# Varying a minibinder against an actinomycete nitroreductase

The target is a nitroreductase from Actinomycetes, or possibly one domain of it. Its binding site spans helices, strands and loops, and mixes aromatic side chains with polar groups and exposed backbone.

Target sequence: MNDFNATVINEFRSNNGHVETAGFGKNLVLLHTLGAKSAEPRISPLFALPDGDSWLIIGSFAGSPKTPDWVHNLRAHPESVAVEAPSENGIERLDTAVSEVEGDDWEPAWQKFIEASEQFLKYTETAQGRRFPIFRLTPAR

Starting minibinder, 67 residues: QYRLDLTDKEIFDLIEEVGEDNPDLQDFISMFEILLIFKEKEPKKIKEGKRRLIKLVNKALDEKRAQ

Modelled complex:
């Protein structure tokens, strides 16, 4: 059993998006995807940057040279993605459109993550040249 | 009886020892990432979170070594 992840998810949901156990504040969302191979529901607690009406998320994976599973899930099942995020009256689950940040748009988005935390630069030290994919999650109507 | 006063590099290396076969590997790496991103804002809670992560990773390694 994944005790830490379950604790973070439960605290997020019961505390209007505040996670005291790990000190995440309001920059935590719960990403809902379908497994790339299994098509089973997955929940990933992630750091997210608000960006207009959207969120940016990044596949840094603590600086691992490997890509996290949720990136593969987004690419395989982009129409089955939702975000649980803080709102005025608690937690709101919103279906999202997913777009990968590519080309000339990648560098400005990357700079936003670095400005939020220098830790993202540290992750590049162990990633063995892997560029971290960045995704924009936009609430669907 | 795990050594809990590990550096971030030591924690990363410990997680990598778990191996790709372990279904919990994704969660260990994700937990570690989150702890590192927030360490400057909540150092006491992050220290405790790191200790919990180290225990979980070592339990997974103990199970691997016992097979």
């Amino acid at each position: 059993m994944n005790d830490f992840n379950a604790t973070v998810i439960n605290e997020f949901r019961s505390n209007n998006g505040h996670v005291e156990t790990a000190g995440f504040g309001k920059n935590l969302v719960l990403l809902h995807t379908l497994g790339a191979k299994s098509a089973e529901p997955r929940i990933s607690p992630l750091f997210a940057l608000p960006d207009g009406d959207s969120w940016l998320i990044i596949g840094s994976f603590a600086g691992s040279p490997k890509t996290p599973d949720w990136v593969h899930n987004l690419r395989a099942h982009p129409e089955s993605v939702a975000v649980e995020a803080p709102s005025e009256n608690g937690i709101e689950r919103l279906d999202t459109a997913v777009s990968e940040v590519e080309g000339d748009d990648w560098e400005p988005a990357w700079q936003k993550f670095i400005e939020a935390s220098e830790q993202f630069l540290k992750y590049t030290e162990t990633a063995q040249g892997r560029r971290f994919p960045i995704f924009r999650l936009t609430p669907a109507r | 009886q795990y050594r809990l006063d590990l550096t971030d590099k030591e924690i990363f290396d410990l997680i990598e020892e778990v191996g790709e076969d372990n279904p919990d590997l994704q969660d260990f790496i994700s937990m570690f990432e989150i702890l590192l991103i927030f360490k400057e804002k909540e150092p006491k809670k992050i220290k405790e979170g790191k200790r919990r992560l180290i225990k979980l990773v070592n339990k997974a390694l103990d199970e691997k070594r016992a097979q």

All structures and binding changes here are computed predictions, not laboratory measurements. Each round mutates the working design, meaning the best variant so far, and is judged against it.

## Round 1: E20M

The binder's Glu20, in the loop after helix 1, lies against target Lys66 and forms a salt bridge with it. The E20M variant's predicted binding is about on par with that of the working design, so the mutation is set aside. Methionine still touches Lys66, which suggests that the charge pairing is dispensable here.

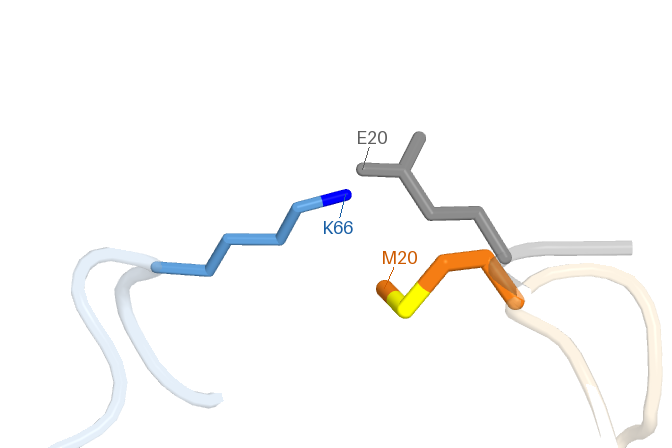
E20M beside target Lys66, with the old side chain in gray, the new one in orange and the target residue in blue. In every panel, a dashed line is a polar contact in that particular model; the text goes by what most predictions agree on, which may be fewer bonds.

## Round 2: L35V

L35V shortens a residue in binder helix 2 that has no steady target contact. The computed outcome for binding is essentially no change, and leucine stays. Valine meets target Phe24 and binder Lys45 reaches target Gly23, showing that added contacts need not bring a predicted gain.

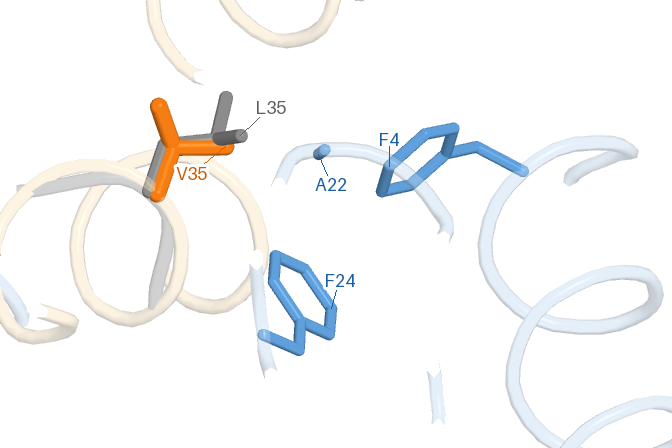
L35V with target Phe4, Ala22 and Phe24.

## Round 3: I29N

Ile29, in binder helix 2, rests against target Phe61. The I29N variant's modelled affinity is higher than that of the working design, and the mutation is carried forward.

Asparagine touches both Phe61 and Ala62 of the target. Elsewhere, binder Glu16 gains a hydrogen bond to target Ser64 and a salt bridge to Lys66, and binder Phe12 reaches target Thr126, while binder Ile34 leaves target Pro45. A polar side chain may suit the backbone of this target loop and let helix 1 settle alongside it.

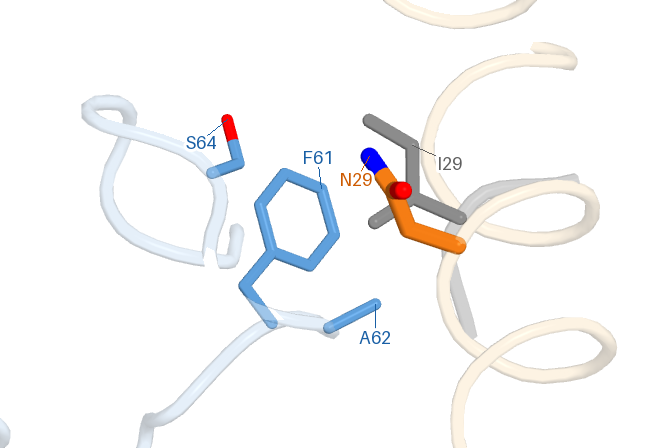
I29N with target Phe61, Ala62 and Ser64.

## Round 4: L36F

Leu36, in binder helix 2, sits against target Gln119 and Tyr123. L36F is expected to lower affinity sharply, so leucine is retained. No reliable bound arrangement emerges, leaving no new contacts to inspect. The rigid ring may be too large for the space that leucine fills.

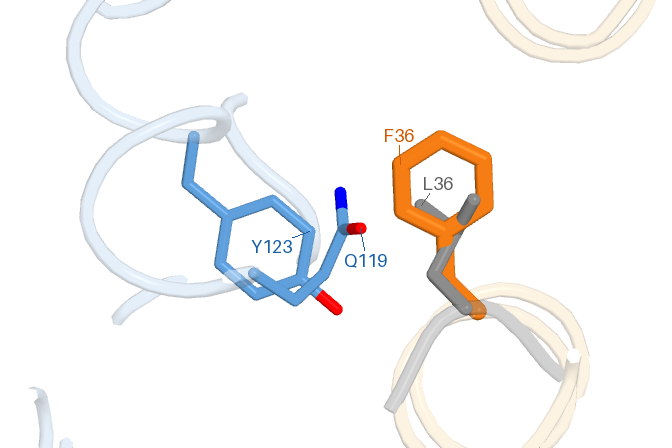
L36F with target Gln119 and Tyr123.

## Round 5: E20W + I46L

Binder Glu20 now touches target Lys66 without a salt bridge, and Ile46, in binder helix 3, grazes target Ala22. In the E20W + I46L variant, predicted recognition of the target is far poorer than in the working design. Both mutations are dropped.

Tryptophan spreads over target Phe61, Ala62, Ser64 and Lys66, and leucine rests on Ala22. Although binder Asp27 and Met31 gain contacts, binder Phe12 loses target Ser64, and binder Glu16 loses its bonds to Ser64 and Lys66. The indole may displace helix 1 from this loop, but its effect cannot be separated from that of I46L.

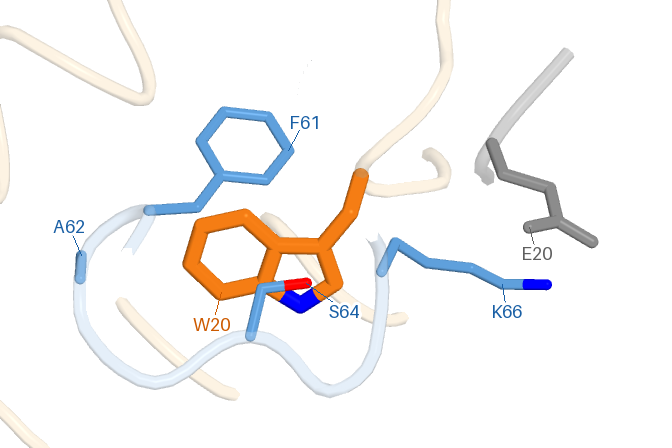
E20W with target Phe61, Ala62, Ser64 and Lys66, the old binder laid onto the new pose.

## Round 6: E33L

Glu33, in binder helix 2, hydrogen-bonds to target Ser60 and the backbone of Phe61 and Ala62, and touches Ala62 and Tyr123. The E33L variant's predicted binding is far weaker than that of the working design, which stands. The variant has no dependable placement on the target. Leucine's side chain cannot accept hydrogen bonds, so it probably leaves the loop's polar groups without a partner.

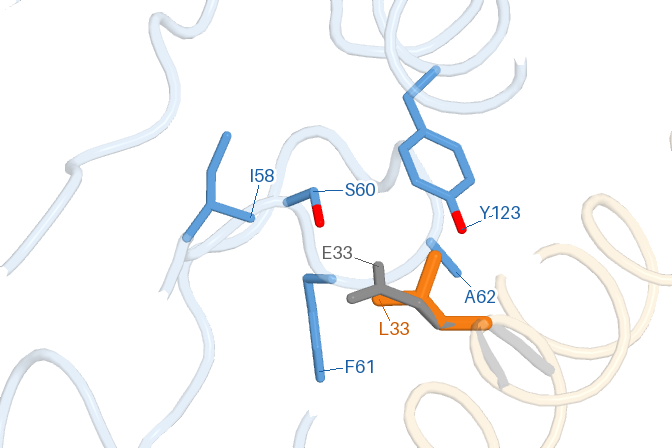
E33L laid onto the earlier design's pose, with target Ile58, Ser60, Phe61, Ala62 and Tyr123.

## Round 7: L25Q

L25Q puts an amide early in binder helix 2, where leucine contacts target Phe61. The predicted outcome for binding is little change, and the mutation is not kept. Glutamine hydrogen-bonds to target Lys66 instead, and binder Ile34 regains target Pro45. These gains may roughly offset the lost nonpolar contact.

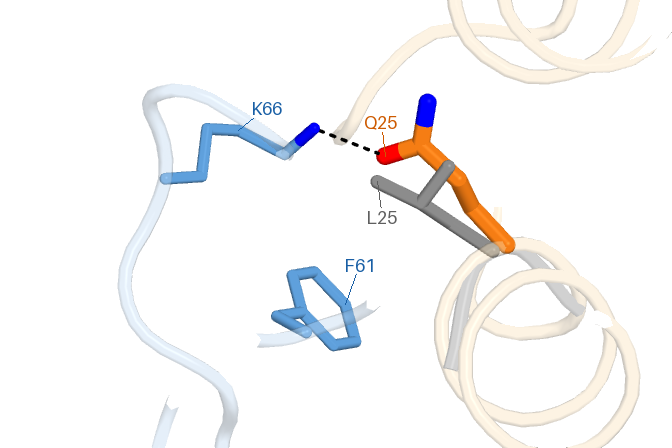
L25Q with target Phe61 and Lys66.

## Round 8: K45M

Lys45, in binder helix 3, hydrogen-bonds to the backbone of the target's own Glu20. The K45M variant's computed affinity is much lower than that of the working design, so lysine remains. The complex is too uncertain to read contacts from. Methionine has similar length but no amino group, so the lost hydrogen bond or charge is a plausible cause.

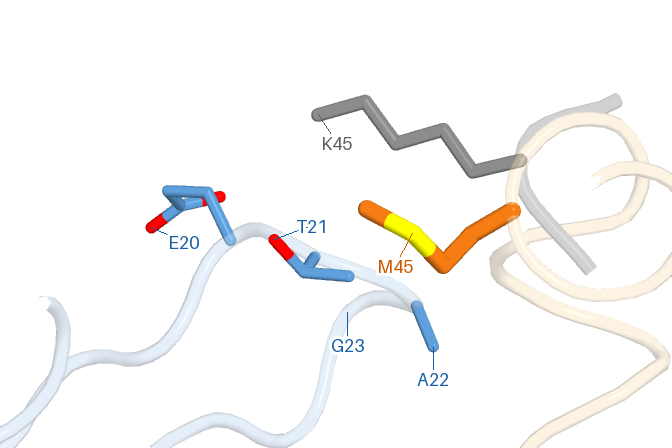
K45M laid onto the earlier design's pose, with target Glu20, Thr21, Ala22 and Gly23.

## Round 9: E16D + K45R

Glu16, in binder helix 1, bonds to target Ser64 and Lys66, while binder Lys45 holds the backbone of target Glu20. E16D + K45R is expected to reduce affinity greatly, and the pair is discarded.

Aspartate keeps the salt bridge to Lys66 but loses the hydrogen bond to Ser64. Arginine keeps the backbone bond, lies along target Glu20 and Thr21, and adds a salt bridge to that glutamate. These contacts do not readily explain so large a decline.

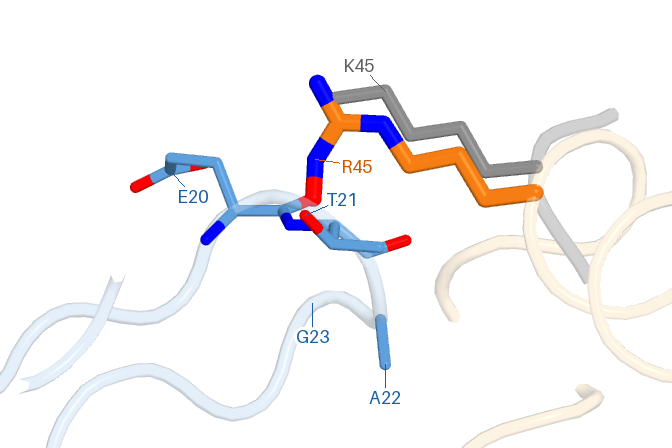
K45R with target Glu20, Thr21, Ala22 and Gly23.

## Round 10: F12T + E42M

Phe12, in binder helix 1, covers target Gly63, Ser64 and Thr126, and Glu42, in a binder loop, touches target Gly23. In the F12T + E42M variant, modelled recognition is much poorer, and the working design is unchanged.

Threonine makes no steady contact, methionine meets target Phe24, and the binder shifts. Some contacts form elsewhere, but binder Glu16 loses its bonds to target Ser64 and Lys66, and binder Asp27 its bond to the backbone of target Asn2. Removing the ring may unseat helix 1, though either mutation could be responsible.

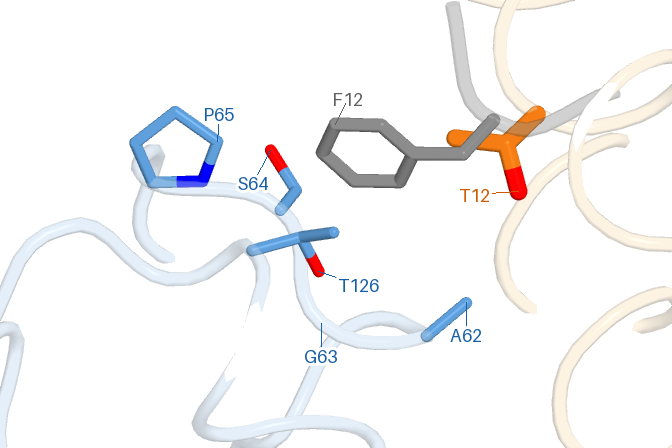
F12T with target Ala62, Gly63, Ser64, Pro65 and Thr126.

## Round 11: S30N + E33D

In binder helix 2, Ser30 hydrogen-bonds to the backbone of target Pro45, and Glu33 to the target loop from Ser60 to Ala62. The S30N + E33D variant's predicted binding is stronger than that of the working design, and both mutations join I29N.

Asn30 lies against target Phe61. Asp33 keeps the bonds to Ser60 and the Ala62 backbone, touches Phe61 without bonding to its backbone, and gains hydrogen bonds to target Tyr123 through both side chain and backbone. Binder Ile34 reaches target Leu28 and Pro45, and binder Phe38 reaches target Asn27. Meanwhile, binder Asp27 loses its bond to target Asn5, and binder Asn29 leaves Ala62. The shorter acid may draw helix 2 closer, but neither mutation is tested alone.

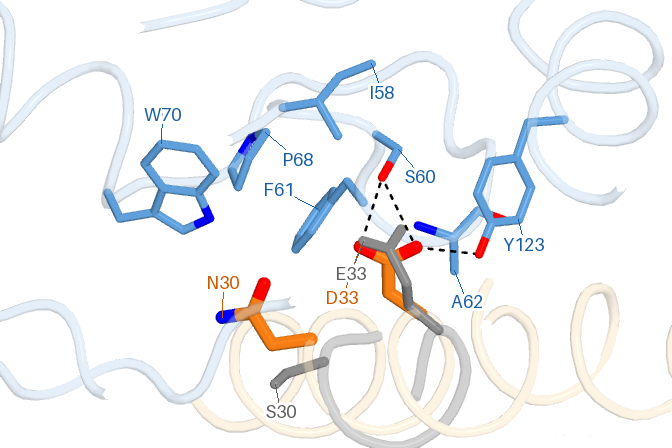
S30N + E33D with target residues including Ser60, Phe61, Ala62 and Tyr123.

## Round 12: I37W

I37W enlarges a residue of binder helix 2 that nestles among target Phe47, Phe120 and Tyr123. The computed outcome for binding is a steep decline, so isoleucine stays. The variant cannot be placed with confidence, perhaps because this aromatic pocket has no room for an indole.

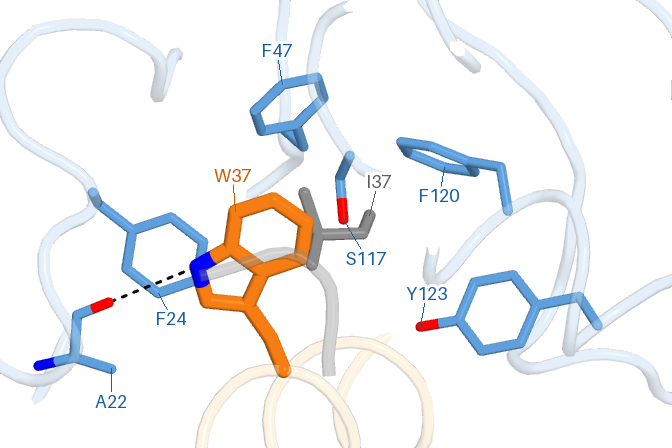
I37W with target residues including Phe47, Phe120 and Tyr123.

## Round 13: M31F

Met31, in binder helix 2, contacts target Phe4, Asn5 and Val8. The M31F variant's modelled affinity is about the same as that of the working design, and methionine is kept. Phenylalanine touches the same residues, suggesting that either hydrophobic side chain serves this patch.

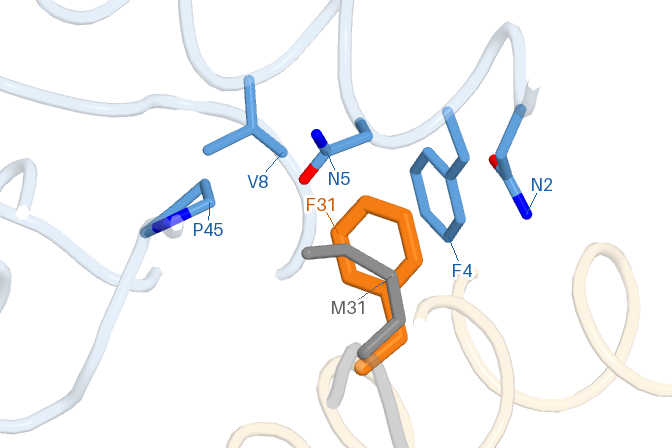
M31F with target Asn2, Phe4, Asn5, Val8 and Pro45.

## Round 14: G49S

Gly49, in binder helix 3, only brushes target Phe4. G49S is expected to leave affinity roughly intact and is not adopted. Serine skims target Phe4 and Ala22, probably too lightly to matter.

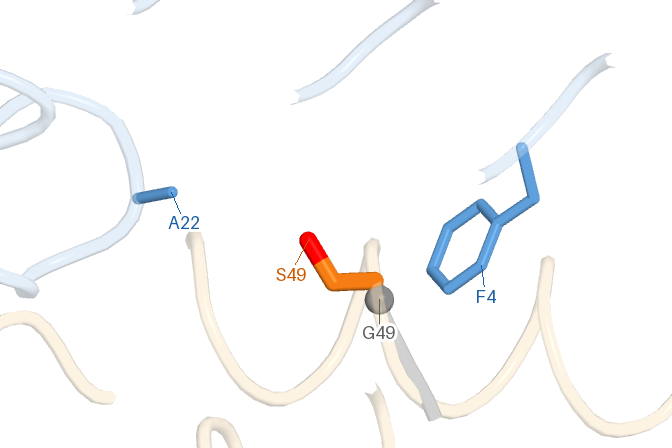
G49S with target Phe4 and Ala22.

## Round 15: D33P + R52W

Binder Asp33 hydrogen-bonds to target Ser60, Ala62 and Tyr123, while Arg52, in binder helix 3, leans on target Phe4. In the D33P + R52W variant, predicted recognition is far poorer, and neither mutation is kept. No trustworthy complex results. Proline removes the carboxylate and tends to distort helices, a likely cause given E33L, although R52W may contribute.

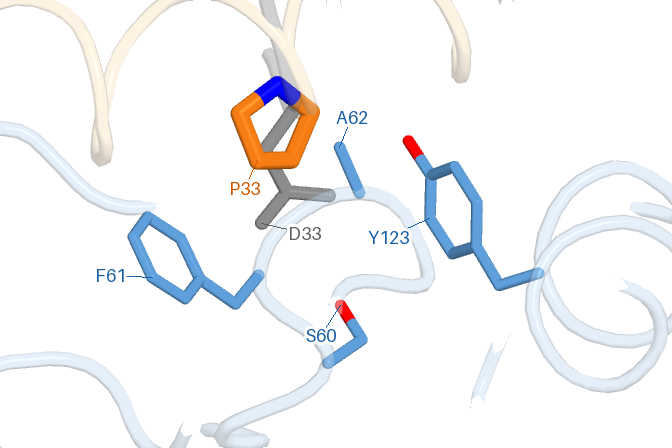
D33P with target Ser60, Phe61, Ala62 and Tyr123.

## Round 16: L25Y

Leu25, in binder helix 2, now makes only glancing contact with target Phe61. The L25Y variant's predicted binding is stronger than that of the working design, and the mutation is adopted.

Tyrosine rests against Phe61. Binder Phe28, Leu35 and Leu36 gain contacts with target Asn2, Phe4 and Ala62, respectively, while binder Phe12 loses target Thr126. An aromatic ring may engage Phe61 more fully than leucine or glutamine can.

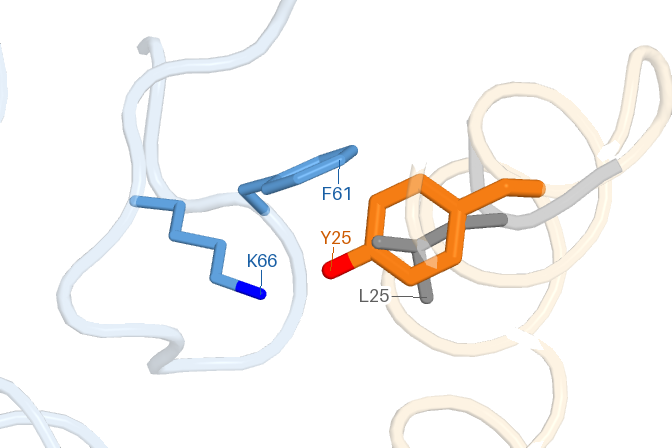
L25Y with target Phe61 and Lys66.

## The final design: L25Y + I29N + S30N + E33D

The best design overall carries four mutations, all in helix 2, and its predicted binding is far better than that of the start. Its interface is modelled with confidence.

Final sequence: QYRLDLTDKEIFDLIEEVGEDNPDYQDFNNMFDILLIFKEKEPKKIKEGKRRLIKLVNKALDEKRAQ

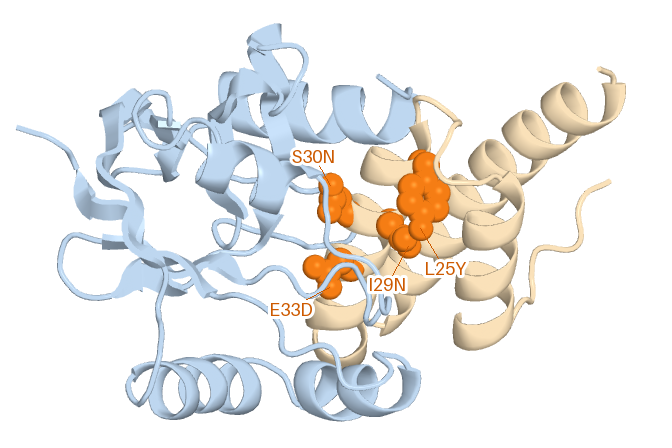
The final complex, with the target in pale blue, the binder in pale orange and the side chains that differ from the start as orange spheres.

## What this target wants from a binder

The predictions favor an interface carried by binder helix 2, with an acid at position 33 to accept hydrogen bonds from the target loop at Ser60 to Ala62. Aspartate, which also bonds to target Tyr123, does best when tested together with Asn30. Around target Phe61, they favor tyrosine at binder position 25 and asparagine at 29. Binder positions 36 and 37 suit medium-sized aliphatic side chains, while 31 accepts methionine or phenylalanine.

On the binder's flanks, the predictions favor keeping Lys45 and, less certainly because they change only in paired mutations, Phe12 and Glu16. They disfavor aromatic bulk at 36 or 37, leucine at 33 and methionine at 45. Proline at 33 and tryptophan at 20 also look risky, though neither is tested alone.